Nanobody substitutions against a Desulfovibrionaceae cupin domain-containing protein

The target was a cupin domain-containing protein from Desulfovibrionaceae: MAGQQDQSPHYAIAGRQSIVETPDVRVTLMTLAPGEATPWHSHSAITDTAFRLDGEVEVQAREPEEAIRLLPGEPCRMEPGRAHRVVNAGQTHCRFLLVQGVGPYDFLKV

The starting nanobody, numbered sequentially along its chain, was: DVQLQESGGGLVQAGGSLRLSCAASGSTLDDGDVGWWRQAPGKEREFVARIIFVRIVFLADSVKGRFTISIDSAENTLALQMNRLKPEDTAVYYCFALLDRTYWGQGTQVTVSS

Predicted structure:
């Protein structure tokens, strides 16, 4: 399958490594330096599922307002349409695995 | 552009209290992720406290029970109440606001004498 899907959005973070990319599933290793965060965003069709790998990773969401500090082994899911972002809540670089699917990818900055 | 200005630093005796303030312009703090980091001489900057959506509070373990963070929405200021201060709390304290990116204040010196 040619890579015809939307490319990962460009914003300044310490690292982003694609692990899997298919038409309907993306898996990305994300690295945030202290003070970094993804933009506030939502997706129209896919669910974001985040897994903490190291450091302090926090998912912030709206409607309802939440700040969820990720625990090892626990997935954090953001359903389609829900605005959220991922924040480095610690003093060192953090990493999380981001599983996005199943369905067509978009990135709706809010 | 967002600007943050700290005030309230100074010299205080161990066991004393100090209240830091951070005035924000260019954005409201009510929707933000805002807080304080500090840096002692020769050390890396370290997290102190943060408040999100005006109500969700995180504190570093070393300051739990001694420091309180709050927002005055009417004045658009962030405050850090520091009680039972120790010499180890001596540092430059920086206000931050995470909006589209992280904005930092200039810092205010806190010195705790024994």
């Amino acid at each position: 399958m040619a890579g015809q899907q939307d490319q990962s959005p460009h914003y300044a973070i310490a690292g982003r490594q694609s692990i899997v990319e298919t038409p309907d599933v993306r898996v990305t290793l994300m690295t945030l330096a202290p003070g970094e965060a993804t933009p506030w965003h939502s997706h129209s069709a896919i669910t974001d599922t985040a897994f903490r790998l190291d450091g302090e990773v926090e998912v912030q969401a709206r409607e309802p307002e939440e700040a969820i500090r990720l625990l090892p082994g626990e997935p954090c899911r953001m359903e389609p349409g829900r605005a959220h972002r991922v924040v480095n809540a610690g003093q060192t670089h953090c990493r999380f695995l981001l599983v996005q699917g199943v369905g067509p990818y978009d990135f709706l900055k809010v | 552009d967002v600007q943050l200005q700290e005030s309230g630093g100074g010299l205080v005796q161990a066991g004393g209290s100090l209240r830091l303030s951070c005035a924000a312009s260019g954005s409201t703090l009510d929707d933000g992720d805002v807080g304080w980091w500090r840096q002692a001489p020769g050390k890396e900057r370290e997290f102190v406290a943060r408040i999100i959506f005006v109500r969700i509070v995180f504190l570093a373990d070393s300051v739990k029970g001694r420091f309180t963070i709050s927002i005055d929405s009417a004045e658009n200021t962030l405050a850090l109440q520091m009680n039972r201060l120790k010499p180890e709390d001596t540092a430059v304290y920086y206000c931050f606001a995470l909006l589209d990116r992280t904005y930092w204040g200039q810092g205010t010196q806190v010195t705790v004498s024994s």

All structures and binding effects here are model predictions, and experiments might show something different.

The first step, F53V+F58G+T102N, was predicted to be harmful relative to the starting nanobody, which served as the reference. It removed two aromatic rings from CDR2 and put an amide in CDR3. Neither sequence could be placed reliably on the target, so no contact explained the difference.

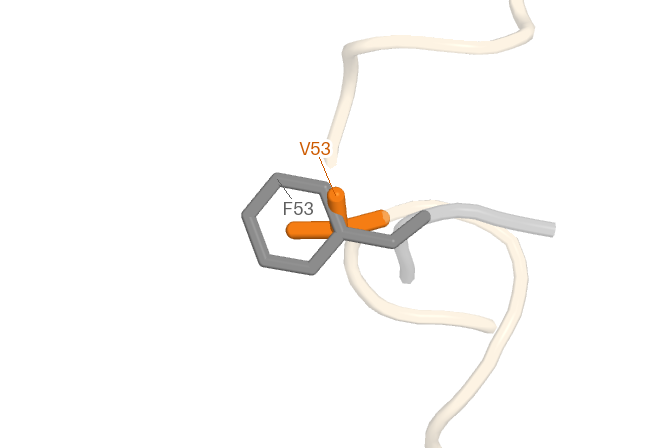
F53V, with the old binder laid onto the new pose, the old side chain gray and the new one orange; target residues, blue in these close-ups, are too distant to be drawn here. These views use one predicted model apiece and draw its polar contacts as dashes; the description keeps to bonds found in a majority of the models.

D33G+R50S+F53P+T102I, also made from the starting sequence, was predicted to be harmful. It stripped a negative charge from CDR1 and a positive one from CDR2, where it also added a backbone-restricting proline. Again there was no dependable binding mode to interpret.

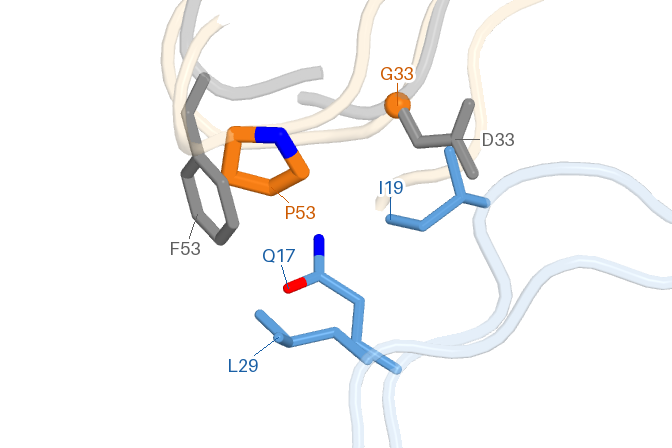
F53P and D33G, with the old binder laid onto the new pose, shown with target Gln17, Ile19 and Leu29.

The next step, R50H+I52L+R55K, was predicted to be harmful too. These were milder substitutions, all in CDR2: an arginine became a mostly neutral histidine, while the other two kept their hydrophobic or basic character. The placement stayed uncertain, leaving the cause unknown.

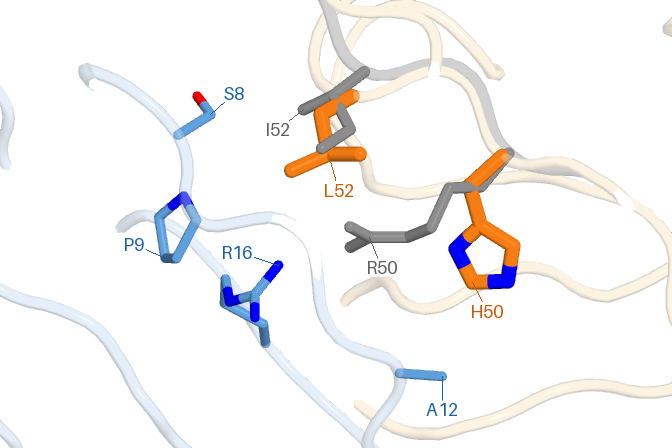
R50H and I52L, with the old binder laid onto the new pose, shown with target Ser8, Pro9, Ala12 and Arg16.

For D33N+I52L+F58L+L98R, the predicted effect was harmful. Neutralizing the CDR1 aspartate and putting arginine in CDR3 made the nanobody more positive, but it still found no well-defined site. The starting sequence remained the reference.

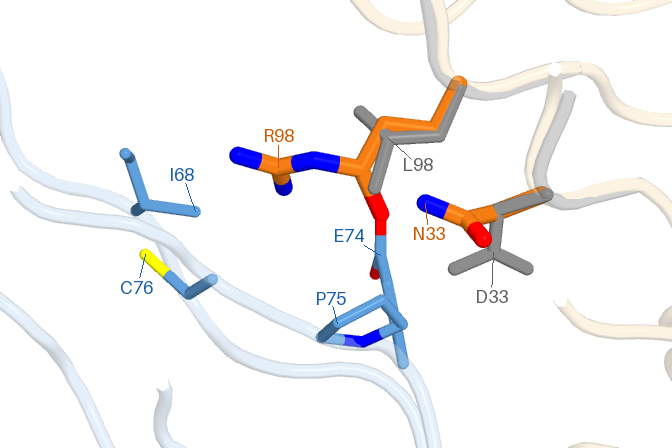
L98R and D33N, with the old binder laid onto the new pose, shown with target Ile68, Glu74, Pro75 and Cys76.

F58I+L99V+T102V was predicted to be helpful and became the reference. A credible complex now appeared. In CDR3, the backbone of the binder's Val99 hydrogen-bonded to target Arg85, while binder Val102 rested against target Gly35, in a loop, and made a backbone-to-backbone hydrogen bond with it. In CDR2, binder Ile58 only grazed target Glu58. Since the hydrogen bonds used main-chain atoms, the valines may have helped by shaping CDR3, although none of the three substitutions was tested alone.

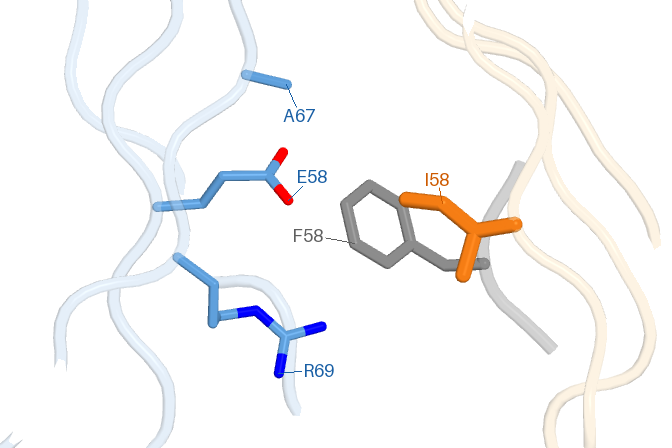
F58I, shown with target Glu58, Ala67 and Arg69.

I52W+V102I was predicted to be very harmful against this new reference. The binder's Ile52 had lightly brushed target Glu58, Gln60 and Ala67, and binder Val102 had sat against target Gly35. With both side chains enlarged, the complex was no longer well defined. Light contact need not mean room for a tryptophan, so crowding was a plausible cause, at either position.

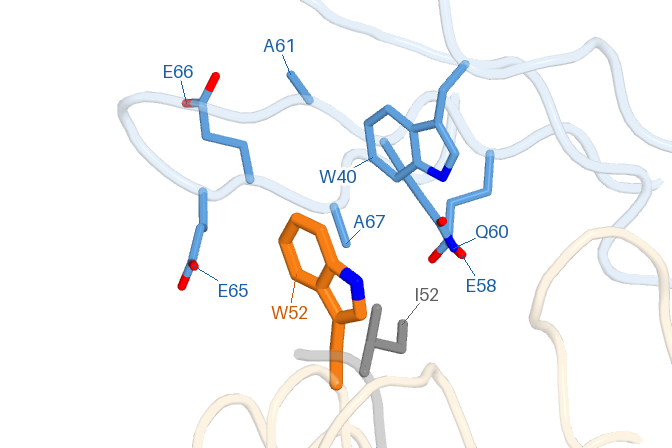
I52W, shown with target Trp40, Glu58, Gln60, Glu65 and Ala67.

The step D33K+F53R+R101Q+V102T had a strongly harmful predicted effect, and the binding mode dissolved. The binder's Asp33 had hydrogen-bonded to target Gln60, despite lying near the like-charged target Glu58. Lysine might have relieved that repulsion, but it cannot accept a hydrogen bond. Binder Phe53 had packed against target Trp40 and Glu65, where a charged arginine may have been a poor replacement. In CDR3, binder Arg101 had only skimmed target Gly35, while Val102 had lain against it. The blame could not be divided among the four.

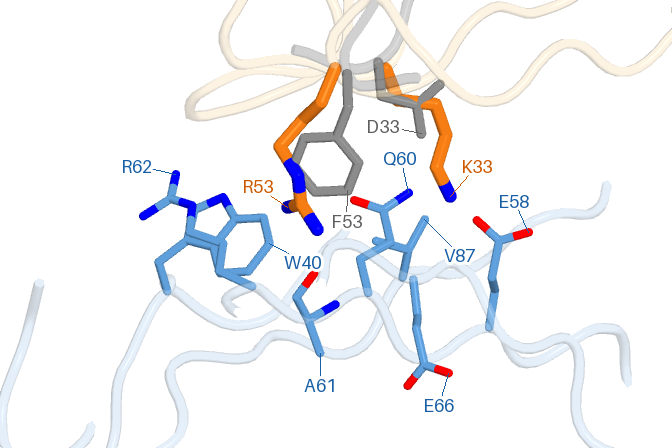
D33K and F53R, with the variant laid onto the earlier design's pose, shown with target Trp40, Glu58, Gln60 and Arg62.

I58K+R101P was predicted to be harmful. Both binder residues had been marginal, Ile58 beside target Glu58 and Arg101 beside target Gly35, yet the variant had no reliable placement. Those faint contacts did not explain the loss. One possibility was that proline distorted CDR3 right next to the backbone hydrogen bond at binder position 102.

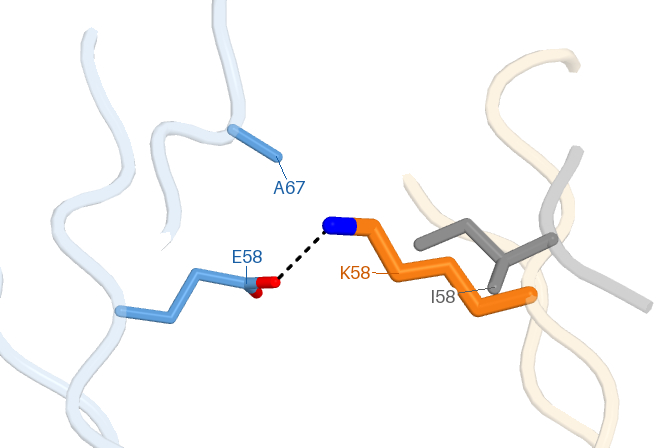
I58K, shown with target Glu58 and Ala67.

With R50E+R55K+I56A+R101F, the prediction was markedly harmful, and no convincing complex remained. The binder's Arg50 had formed a salt bridge with target Glu58, while also sitting near target Arg69. Reversing its charge could have suited that arginine but would have opposed the glutamate. Binder Arg55 had made a salt bridge and a backbone hydrogen bond with target Glu65, binder Ile56 had packed against target Glu66, and binder Arg101 had contributed little contact. Lysine kept the charge at 55, so the charge reversal and the trimmed side chain at 56 were the likelier suspects.

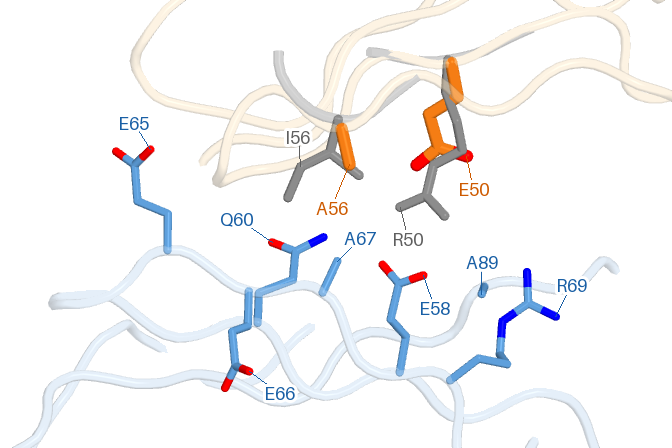
R50E and I56A, with the variant laid onto the earlier design's pose, shown with target Glu58, Glu66, Ala67 and Arg69.

R50N+F53E+R55I+L98F was likewise predicted to be very harmful, with no settled pose. It removed the binder's positive partners for both target Glu58 and Glu65, and placed an acid at binder position 53, which had touched Glu65. That probably spoiled the charge match. In CDR3, binder Leu98 had nestled against target Ala37, Arg85 and Val87, and a rigid phenyl ring may also have fitted poorly there.

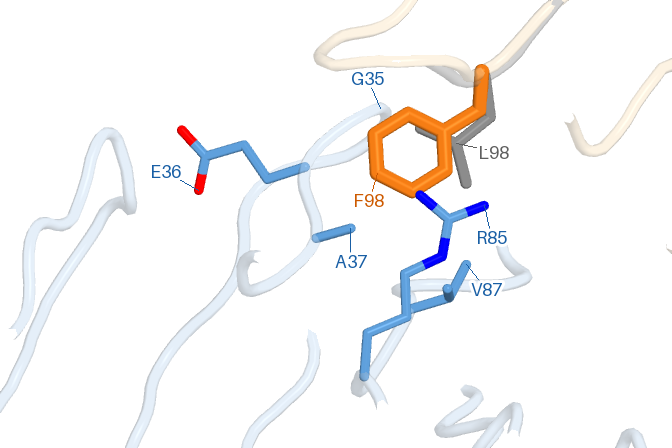
L98F, with the variant laid onto the earlier design's pose, shown with target Gly35, Ala37, Arg85 and Val87.

The combination F53M+R55Y+L98Y was predicted to be severely harmful and again left the placement uncertain. Methionine kept binder position 53 hydrophobic for target Trp40, but tyrosine at 55 could not form the salt bridge to target Glu65. Like the previous step, this one both removed that charge and put a ring in place of the binder's Leu98, so the two effects could not be separated.

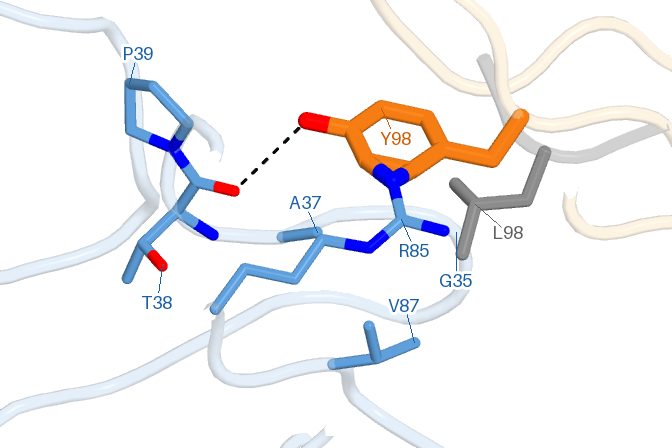
L98Y, shown with target Gly35, Ala37, Pro39, Arg85 and Val87.

I52N+F53N was predicted to be highly harmful. It replaced two neighboring hydrophobic CDR2 residues with small polar amides, and the defined complex disappeared. The binder's Ile52 had made only light contact, but its Phe53 had leaned on target Trp40 and Glu65. Asparagine is costly to bury without hydrogen-bond partners, which suggested that this patch preferred nonpolar side chains.

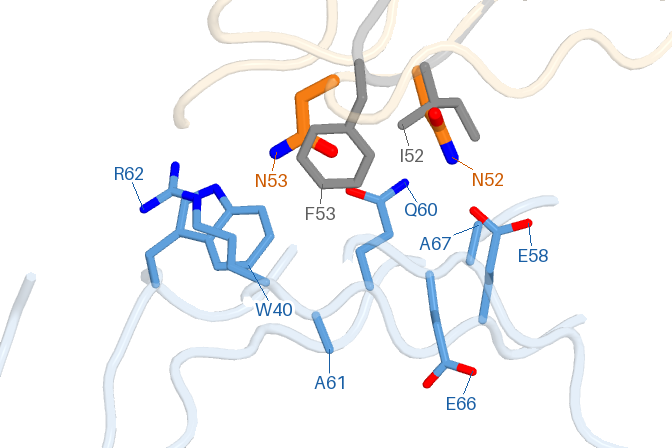
F53N and I52N, with the variant laid onto the earlier design's pose, shown with target Trp40, Glu58, Gln60, Arg62 and Ala67.

R55K+V102T was predicted to be helpful and was carried forward as the reference. The binder's Lys55 kept the salt bridge with target Glu65 and packed against it, giving up the arginine's hydrogen bond to that residue's backbone. Binder Thr102, the starting residue restored, kept valine's contacts with target Gly35 and added another hydrogen bond to its backbone. Threonine has nearly the shape of valine but carries a hydroxyl, which seemed to suit the site. Either substitution could have supplied the gain, and each had earlier appeared in harmful combinations, a reminder that a group's result does not judge every member.

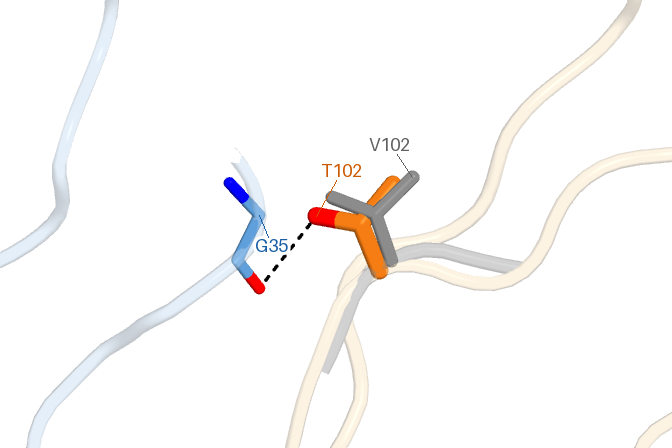
V102T, shown with target Gly35.

The CDR2 step I52L+F53L+V54A+I56L was predicted to be very helpful and became the reference in turn. The binder's Leu52 packed against target Gln60, which isoleucine had merely brushed. Leu53 kept the contacts that phenylalanine had made in the preceding reference, with target Trp40, Arg62 and Glu65. Leu56 spread over target Glu65, Glu66 and Ala67, where isoleucine had reached only Glu66. Binder position 54 had no consistent contact as valine or alanine.

Leucine branches farther from the backbone than isoleucine, which may have let it lie better against the carbon portions of these polar target side chains. The gain came even though binder Leu98 lost its packing with target Ala37 and binder Thr102 lost its extra hydrogen bond.

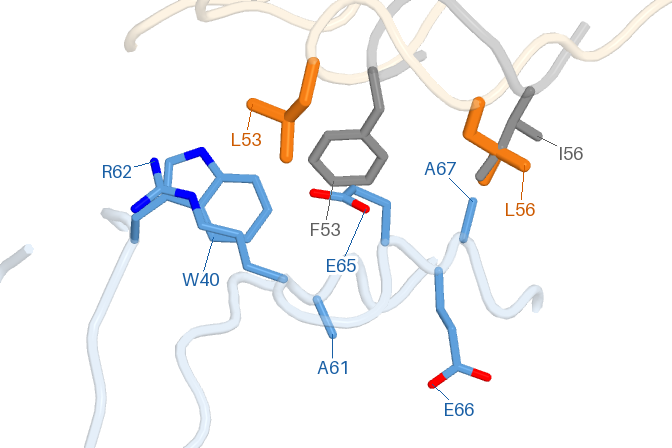
F53L and I56L, shown with target Trp40, Arg62, Glu65, Glu66 and Ala67.

L52I+L53F+L56N+V99L was predicted to be strongly harmful, and the nanobody no longer had a dependable pose. Three substitutions restored starting residues, while asparagine replaced the binder leucine that had covered target Glu65, Glu66 and Ala67. The packing of binder Leu52 and Leu53 and the backbone bond from Val99 to target Arg85 could no longer be traced. Isoleucine at 52 and phenylalanine at 53 had supported a complex before, so positions 56 and 99 were the more likely reasons for its disappearance.

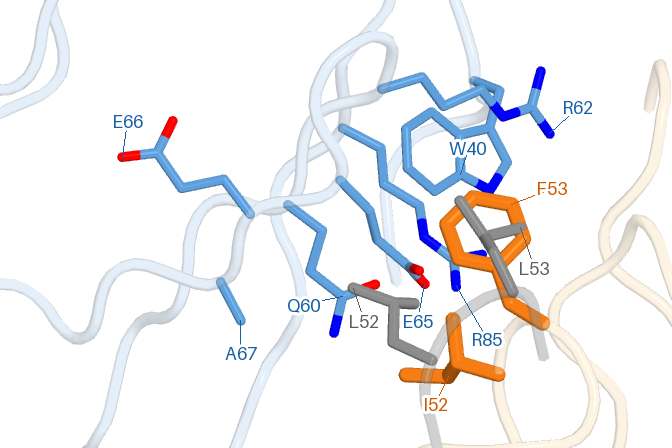
L53F and L52I, shown with target Trp40, Gln60, Arg62, Glu65 and Ala67.

L53F+V99I was predicted to be very harmful, although the binding mode survived. The binder's Phe53 touched the same target residues as leucine had, Trp40, Arg62 and Glu65. Binder Ile99 kept the backbone hydrogen bond to target Arg85, and binder Thr102 even regained its extra bond to target Gly35. The contacts therefore did not explain the drop. Both new side chains were larger, so subtle strain was possible, but neither was tested alone.

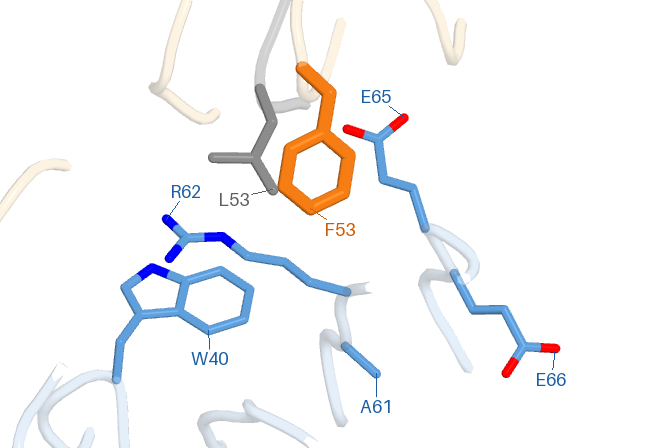
L53F, shown with target Trp40, Ala61, Arg62, Glu65 and Glu66.

The best design overall was the reference produced by I52L+F53L+V54A+I56L. It carried I52L+F53L+V54A+R55K+I56L+F58I+L99V relative to the start and was predicted to be far better, with an interface modelled at moderate confidence.

Its sequence was: DVQLQESGGGLVQAGGSLRLSCAASGSTLDDGDVGWWRQAPGKEREFVARILLAKLVILADSVKGRFTISIDSAENTLALQMNRLKPEDTAVYYCFALVDRTYWGQGTQVTVSS

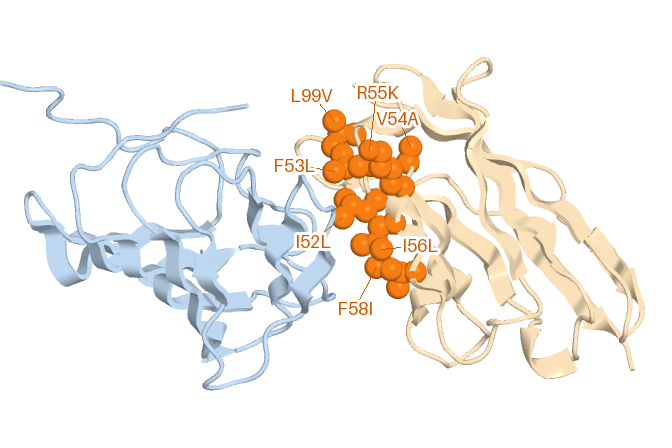
The whole final complex, with the target pale blue, the binder pale orange and the side chains that differ from the start as orange spheres.

For this target, the predictions favored a CDR2 that combined moderately sized hydrophobic side chains with two positive charges. Leucines at binder positions 52, 53 and 56 covered target Gln60, the Trp40 and Arg62 patch, and the stretch from Glu65 to Ala67. Binder Arg50 paired with target Glu58, and a basic residue at 55, lysine in the best design, paired with target Glu65. In CDR3, the favored residues were Leu98 against target Arg85 and Val87, a compact Val99 with its backbone bonded to Arg85, and a small threonine or valine at 102 against target Gly35. Binder Asp33 hydrogen-bonded to target Gln60, and the binder's framework residues Trp37 and Arg45, never varied, engaged target Gln91.

The predictions disfavored combinations that removed or reversed the charges at binder positions 50 and 55, put polar residues at 52, 53 or 56, introduced rings at 52 or 98 or proline at 101, or enlarged 99 or 102. Because every step changed several residues, these preferences applied most firmly to the combinations tried.